A minibinder against Sophophora adenylate kinase

The surface this binder covers on Sophophora adenylate kinase takes in a glycine-rich loop, parts of two strands, several helices that mix charged and hydrophobic side chains, and a further stretch of helix and loop rich in small residues.

The target sequence is: MSTPIVWVIGAPCSGKGTQSEKIAQKYGFKHIDPIFLVDKEIDTHTPAGKKFQEMRLGGQEVPLAEMLPLIEKEVMGNRGGLQGLVIDGYPSNLQEAKVLEQRLGPPDMIISLDVQDDITSRRTSRAGSVGRVSVAEHRGSTQPILKNYARVTLQVNGEEEPDKIFDVIAEHMDGLVKNRKKIQIGR

Our 66-residue starting design is: DDEDYRLARYLKATFRFYFRRHGDDDYYLRRFFRFFPRLFRYLYRRFRDDRDFRDLFEFFDRRFNR

Every structure and binding effect here comes from computation, with nothing measured. We compare each mutant with the working design, the best one so far.

We begin with R20I, R21N and D25P, and the predicted verdict on binding is much worse. In the first helix, binder R20 forms a salt bridge with target E137, and R21 forms one with target E61. Neither replacement is charged, and proline may also constrain the binder's loop. The mutant has no reliable placement on the target, so these explanations are inferences, and we keep the starting design.

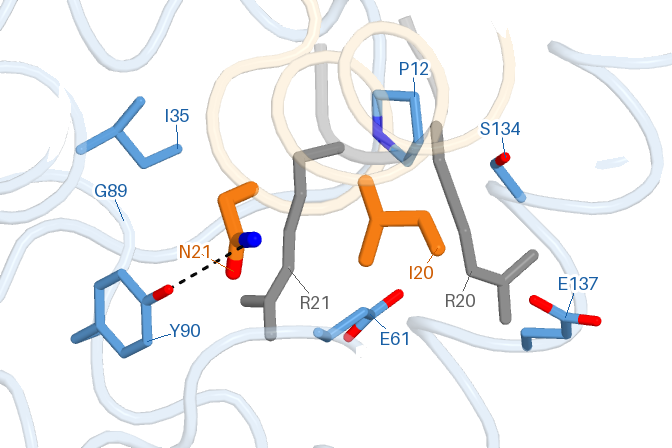
R21N and R20I with target residues including E61, Y90 and E137, old side chains in gray, new ones in orange and the target's in blue. Each close-up shows one of several predicted models, with close polar atoms joined by dashes; a bond that most other predictions lack is treated as absent in the text.

On this prediction, T14N with D25Y would make binding far weaker. Binder T14 hydrogen-bonds to target R56, while D25 only grazes target C13 and G15. Asparagine may have the wrong geometry, or tyrosine may crowd the loop, but the modelled complex is too uncertain to say. We drop both.

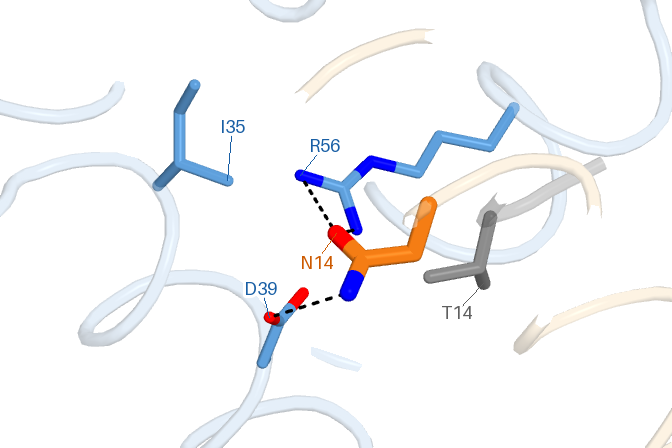
T14N with target I35, D39 and R56.

Against the working design, R6Y with H22F is predicted to bind more strongly. Binder R6 has no stable partner, whereas the tyrosine rests against target L57. At position 22, a hydrogen bond to target K16 gives way to phenylalanine lying against K16 and I35. The added nonpolar contact plausibly outweighs that loss, along with the lost bonds from binder T14 to target R56 and binder R21 to K16. Both substitutions enter the working design.

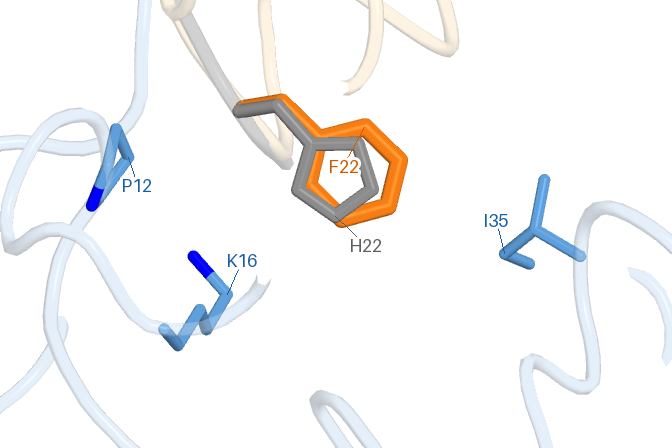
H22F with target P12, K16 and I35.

F17R, F19K and D25S in the binder strongly disfavor predicted binding. Binder F17 sits against target I35 and E61, and F19 spreads across the target's stretch from S125 to R132. Both rings become positive side chains near target arginines, which may be costly, though no dependable structure emerges to check. We discard the set.

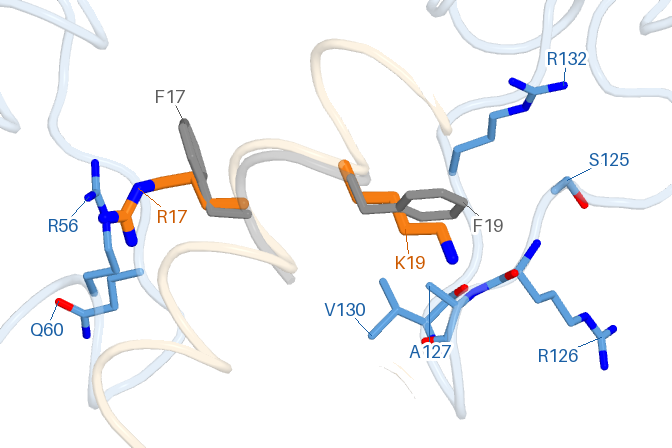
F19K and F17R, laid onto the earlier design's pose, with target residues including R56, R126 and R132.

The combination Y6T, Y10K and F19Y is predicted to weaken binding greatly, and is rejected. Binder Y6 and Y10 together cover target I42, Q53 and L57, a patch that threonine and lysine probably cover less well. Position 19 also gains a hydroxyl, but with the placement unresolved we cannot separate these effects.

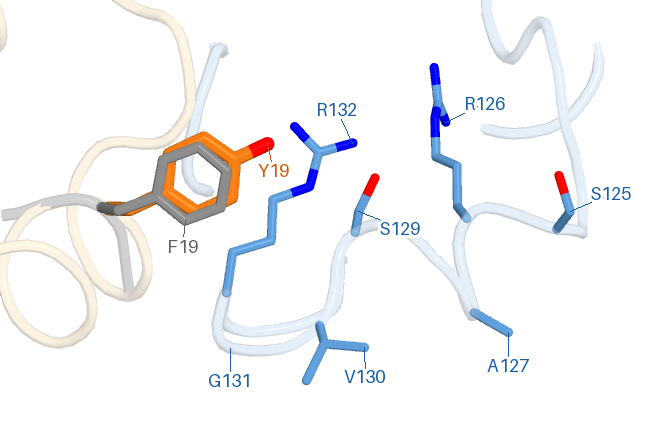
F19Y with target residues including S125, A127, V130 and R132.

When introduced into this binder, D25N and F36I severely impair computed binding. Binder D25 merely brushes target C13 and G15, and binder F36 hardly reaches target D43. Such slight contacts do not explain why the model can no longer place the binder. We keep neither.

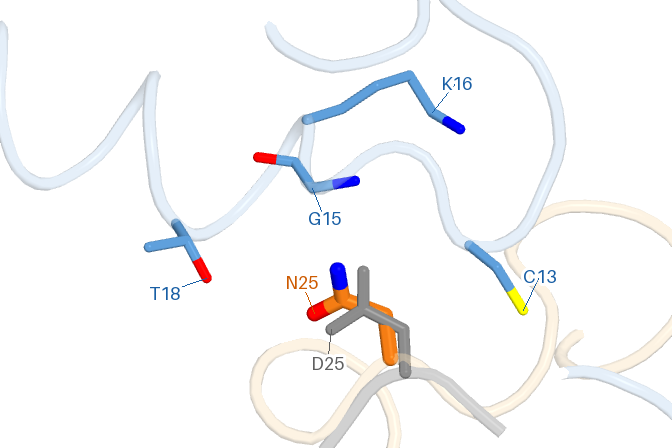
D25N with target C13, G15, K16 and T18.

For F17D with F19Q, the predicted verdict is much worse binding. Two binder rings that lie against the target become polar, and aspartate would bring a negative charge near target E61. Lost packing and repulsion are reasonable guesses, since the mutant yields no trustworthy complex. The working design stands.

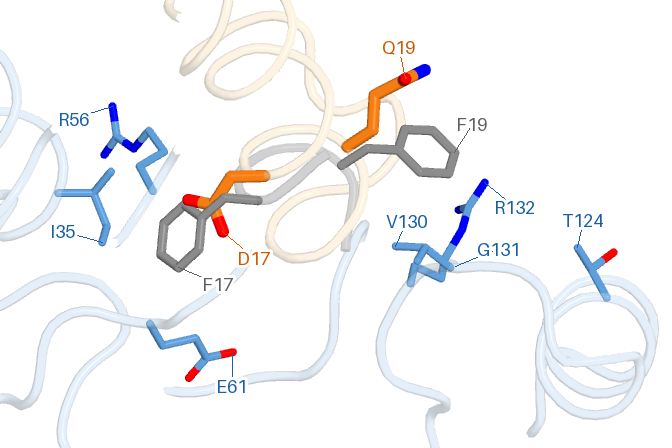
F19Q and F17D with target residues including I35, E61, V130 and R132.

By the computation, F19H, F22L and Y27G would make binding far weaker. Glycine removes the binder tyrosine that touches target G17 and hydrogen-bonds to H31, and may loosen the second helix. Leucine offers target K16 and I35 a different shape, and histidine makes position 19 more polar. The arrangement becomes uncertain, and we pass over all three.

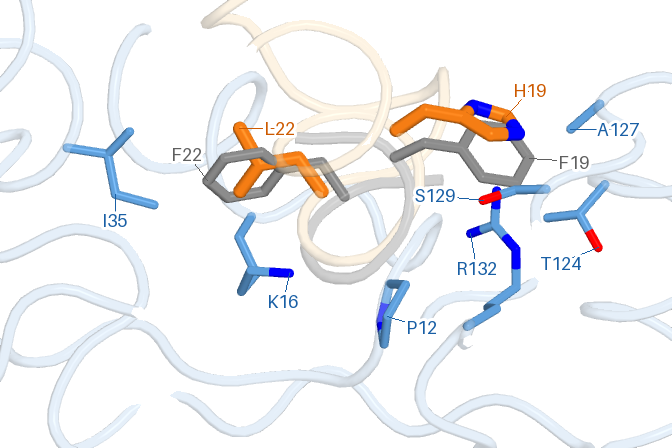
F19H and F22L with target residues including K16, I35, A127 and R132.

Compared with the working design, F19M with F35L has stronger predicted binding. Methionine gives up the ring's broad contact and touches just target G128, while binder L35 keeps target F36 and adds D39. Elsewhere, binder Y10 and T14 engage target R56 and binder D24 meets T124, although R20 loses its salt bridge and R21 its contact with target I35. The binder may be settling into a better overall fit. We carry both forward.

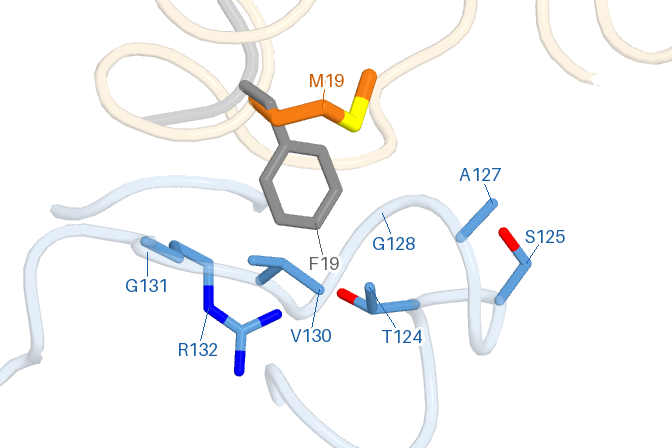
F19M with target residues including A127, G128, V130 and R132.

In the binding region, A13M, D25M and Y28E heavily disfavor modelled binding. Binder Y28 lies against target K16 and G17 and hydrogen-bonds to D88 and the G17 backbone. Glutamate could repel D88, and methionine may be too large where binder A13 meets target R56 and L57. No credible complex is available to test either idea, and we reject the mutant.

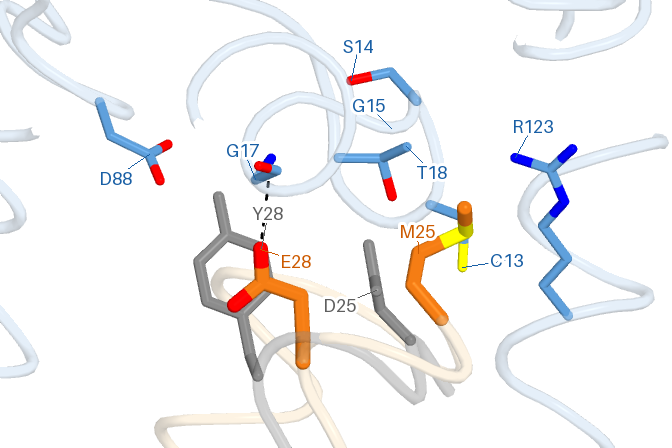
Y28E and D25M with target residues including C13, G15, G17 and D88.

F15L with R20E weakens predicted binding. Position 15 loses a faint contact with target A127. Binder R20 lies along target G131 and V133, bonded backbone to backbone with V133, whereas glutamate only skims target P12. Binder M19 and D24 also lose contacts with target G128, T124 and S125, suggesting that this whole stretch comes loose. Neither is kept.

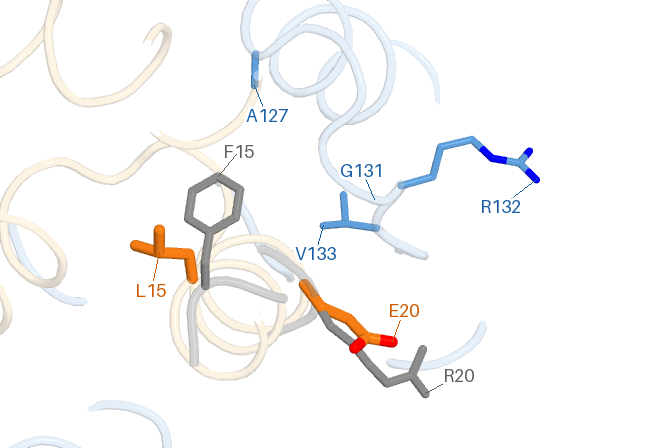
R20E and F15L with target A127, G131, R132 and V133.

Introducing Y6D, Y10Q and R20Q impairs predicted binding. Aspartate loses binder Y6's contacts with target Q53, E54 and L57. Binder Q10 hydrogen-bonds to target Q53 but gives up I42 and R56. Binder Q20 lets go of target G131 and V133, with the same neighboring losses as glutamate, so arginine probably helps hold that region. We leave these behind.

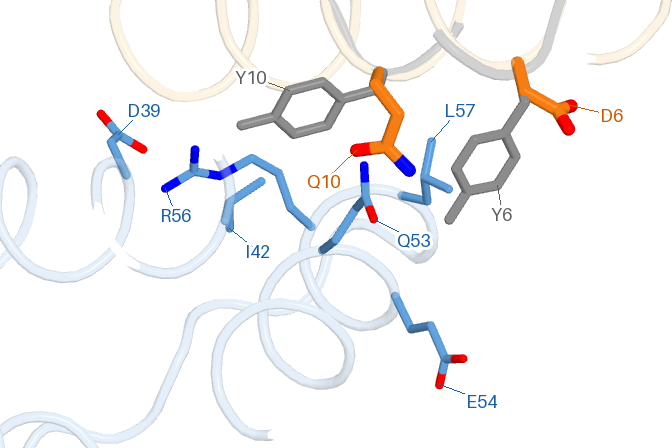
Y10Q and Y6D with target residues including I42, Q53, E54 and L57.

The computed verdict on F15I, Y28F and R31Y is much worse binding. Phenylalanine lacks the hydroxyl that binder Y28 offers target D88, and tyrosine cannot replace binder R31's salt bridge to target D33. Those losses seem likelier causes than the change to F15's faint contact, though the binder's position is now in doubt. The set is dropped.

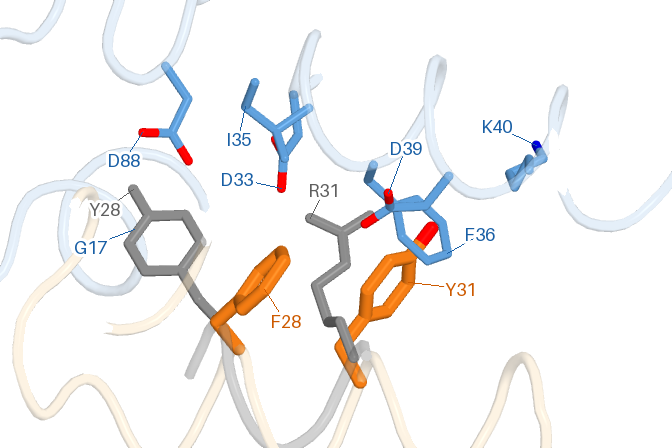
Y28F and R31Y, laid onto the earlier design's pose, with target residues including G17, D33, F36 and D88.

On this prediction, Y10L with M19R would leave binding about the same. Binder L10 retains target Q53 and R56 and trades I42 for L57. Binder R19 only grazes target A127 and S129, and binder D24 loses T124 and S125, while Y6 gains a hydrogen bond to target Q53. Both positions appear to allow some variety, unless opposing effects cancel. The working design is unchanged.

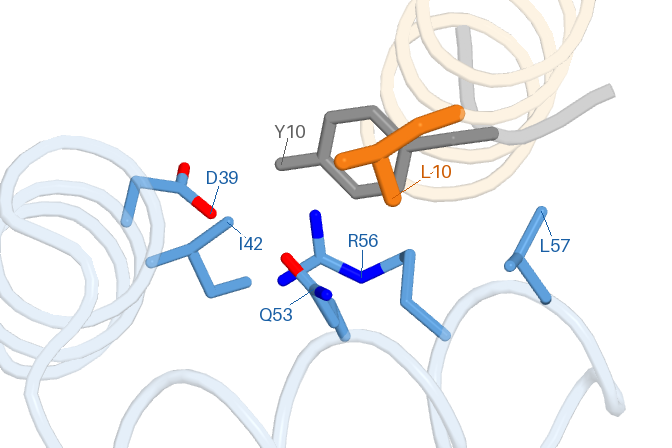
Y10L with target residues including I42, Q53, R56 and L57.

Set against the working design, F17M, Y18E and Y28F give far weaker predicted binding. Binder Y18 touches target I35 and hydrogen-bonds to D39, which glutamate would probably repel. Position 17 loses its ring beside target I35, R56 and E61, and position 28 again loses its hydroxyl. The model finds no convincing fit, so the blame stays unassigned and we keep none.

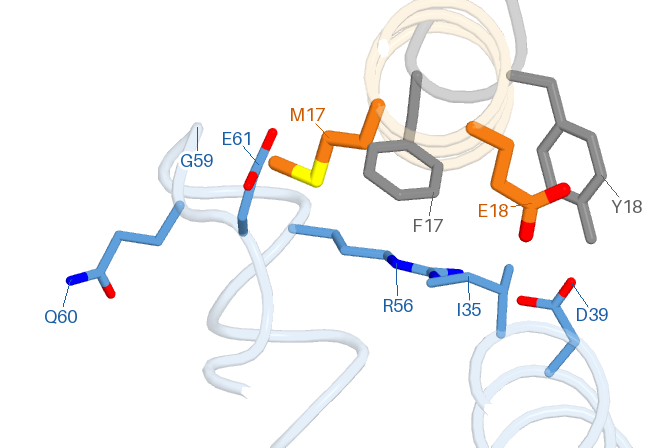
F17M and Y18E with target residues including I35, D39, R56 and E61.

F17Y with M19F disfavors binding in the model. Binder Y17 keeps the same partners, and F19 recovers its broad contact from target T124 to R132. Binder R20 regains its salt bridge, but Y6 loses its bond to target E54, Y10 its contact with R56, and D24 its bond to the S125 backbone. Broader contact at one spot may cost fit elsewhere, although the added hydroxyl could also contribute. Both are discarded.

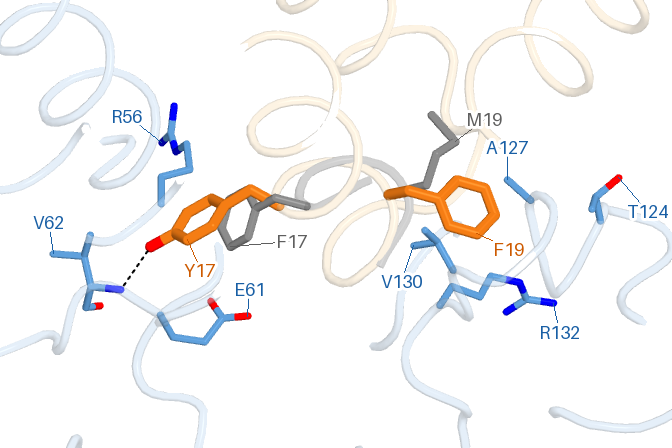
M19F and F17Y with target residues including R56, E61, A127 and R132.

Together, A8L, Y10F and T14S are predicted to improve binding. Binder F10 still covers target I42, Q53 and R56, S14 still hydrogen-bonds to R56, and position 8 still has no lasting target contact. The gains appear elsewhere: binder F15 meets target A127, binder L35 reaches D43, and binder F36 meets D39, while Y18 packs less against D39. Slightly smaller side chains at 10 and 14 may allow closer seating, but no substitution is isolated. We adopt all three.

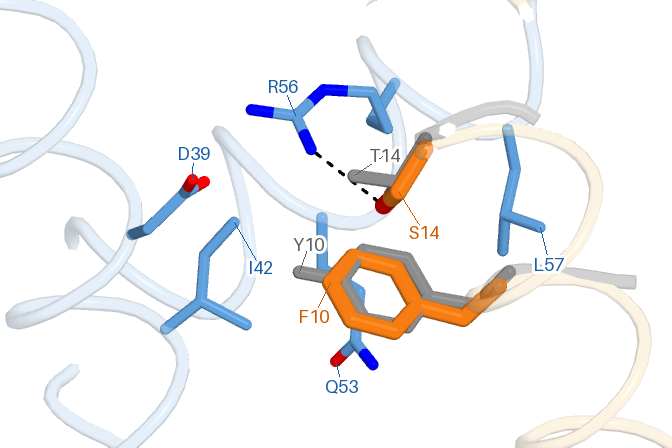
Y10F and T14S with target residues including I42, Q53, R56 and L57.

That mutant is the best overall, carrying R6Y, A8L, Y10F, T14S, F19M, H22F and F35L. Its interface is confidently modelled, and its predicted binding is far better than the starting design's.

The final sequence is: DDEDYYLLRFLKASFRFYMRRFGDDDYYLRRFFRLFPRLFRYLYRRFRDDRDFRDLFEFFDRRFNR

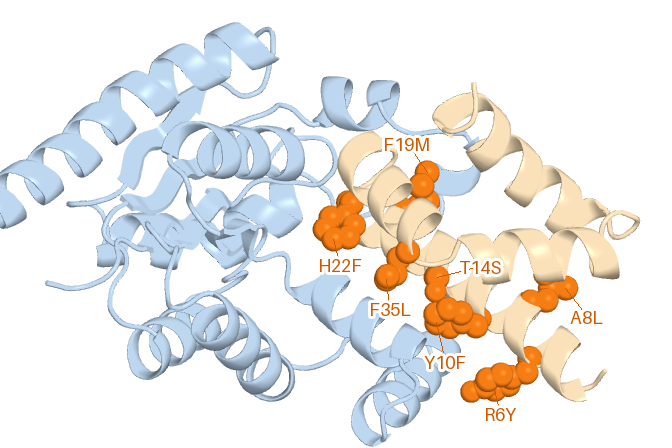
The whole final complex, with the target in pale blue, the binder in pale orange and side chains that differ from the start as orange spheres.

So what does this target want? Along the binder's first helix, the predictions favor aromatic or nonpolar side chains at 6 and 10 over target I42, Q53 and L57, with alanine at 13 and a small hydroxyl at 14 beside target R56. They favor rings at 17, 18 and 22 around target I35, with Y18 bonding to target D39. Methionine at 19 and arginine at 20 suit the stretch from target G128 to V133, and binder R21 and D24 bond to the backbones of target G89 and S125.

On the second helix, the favored side chains are tyrosines at 27 and 28 for target E21, H31 and D88, arginine at 31 for target D33, and leucine at 35 against target F36, D39, K40 and D43.

The predictions argue against placing acids beside the target's acids, removing the Y28 hydroxyl, or replacing F17 or R20. Every mutant that alters binder D25 also fares far worse, despite its slight contact. Because these substitutions all come in combinations, each preference remains an inference about predicted binding.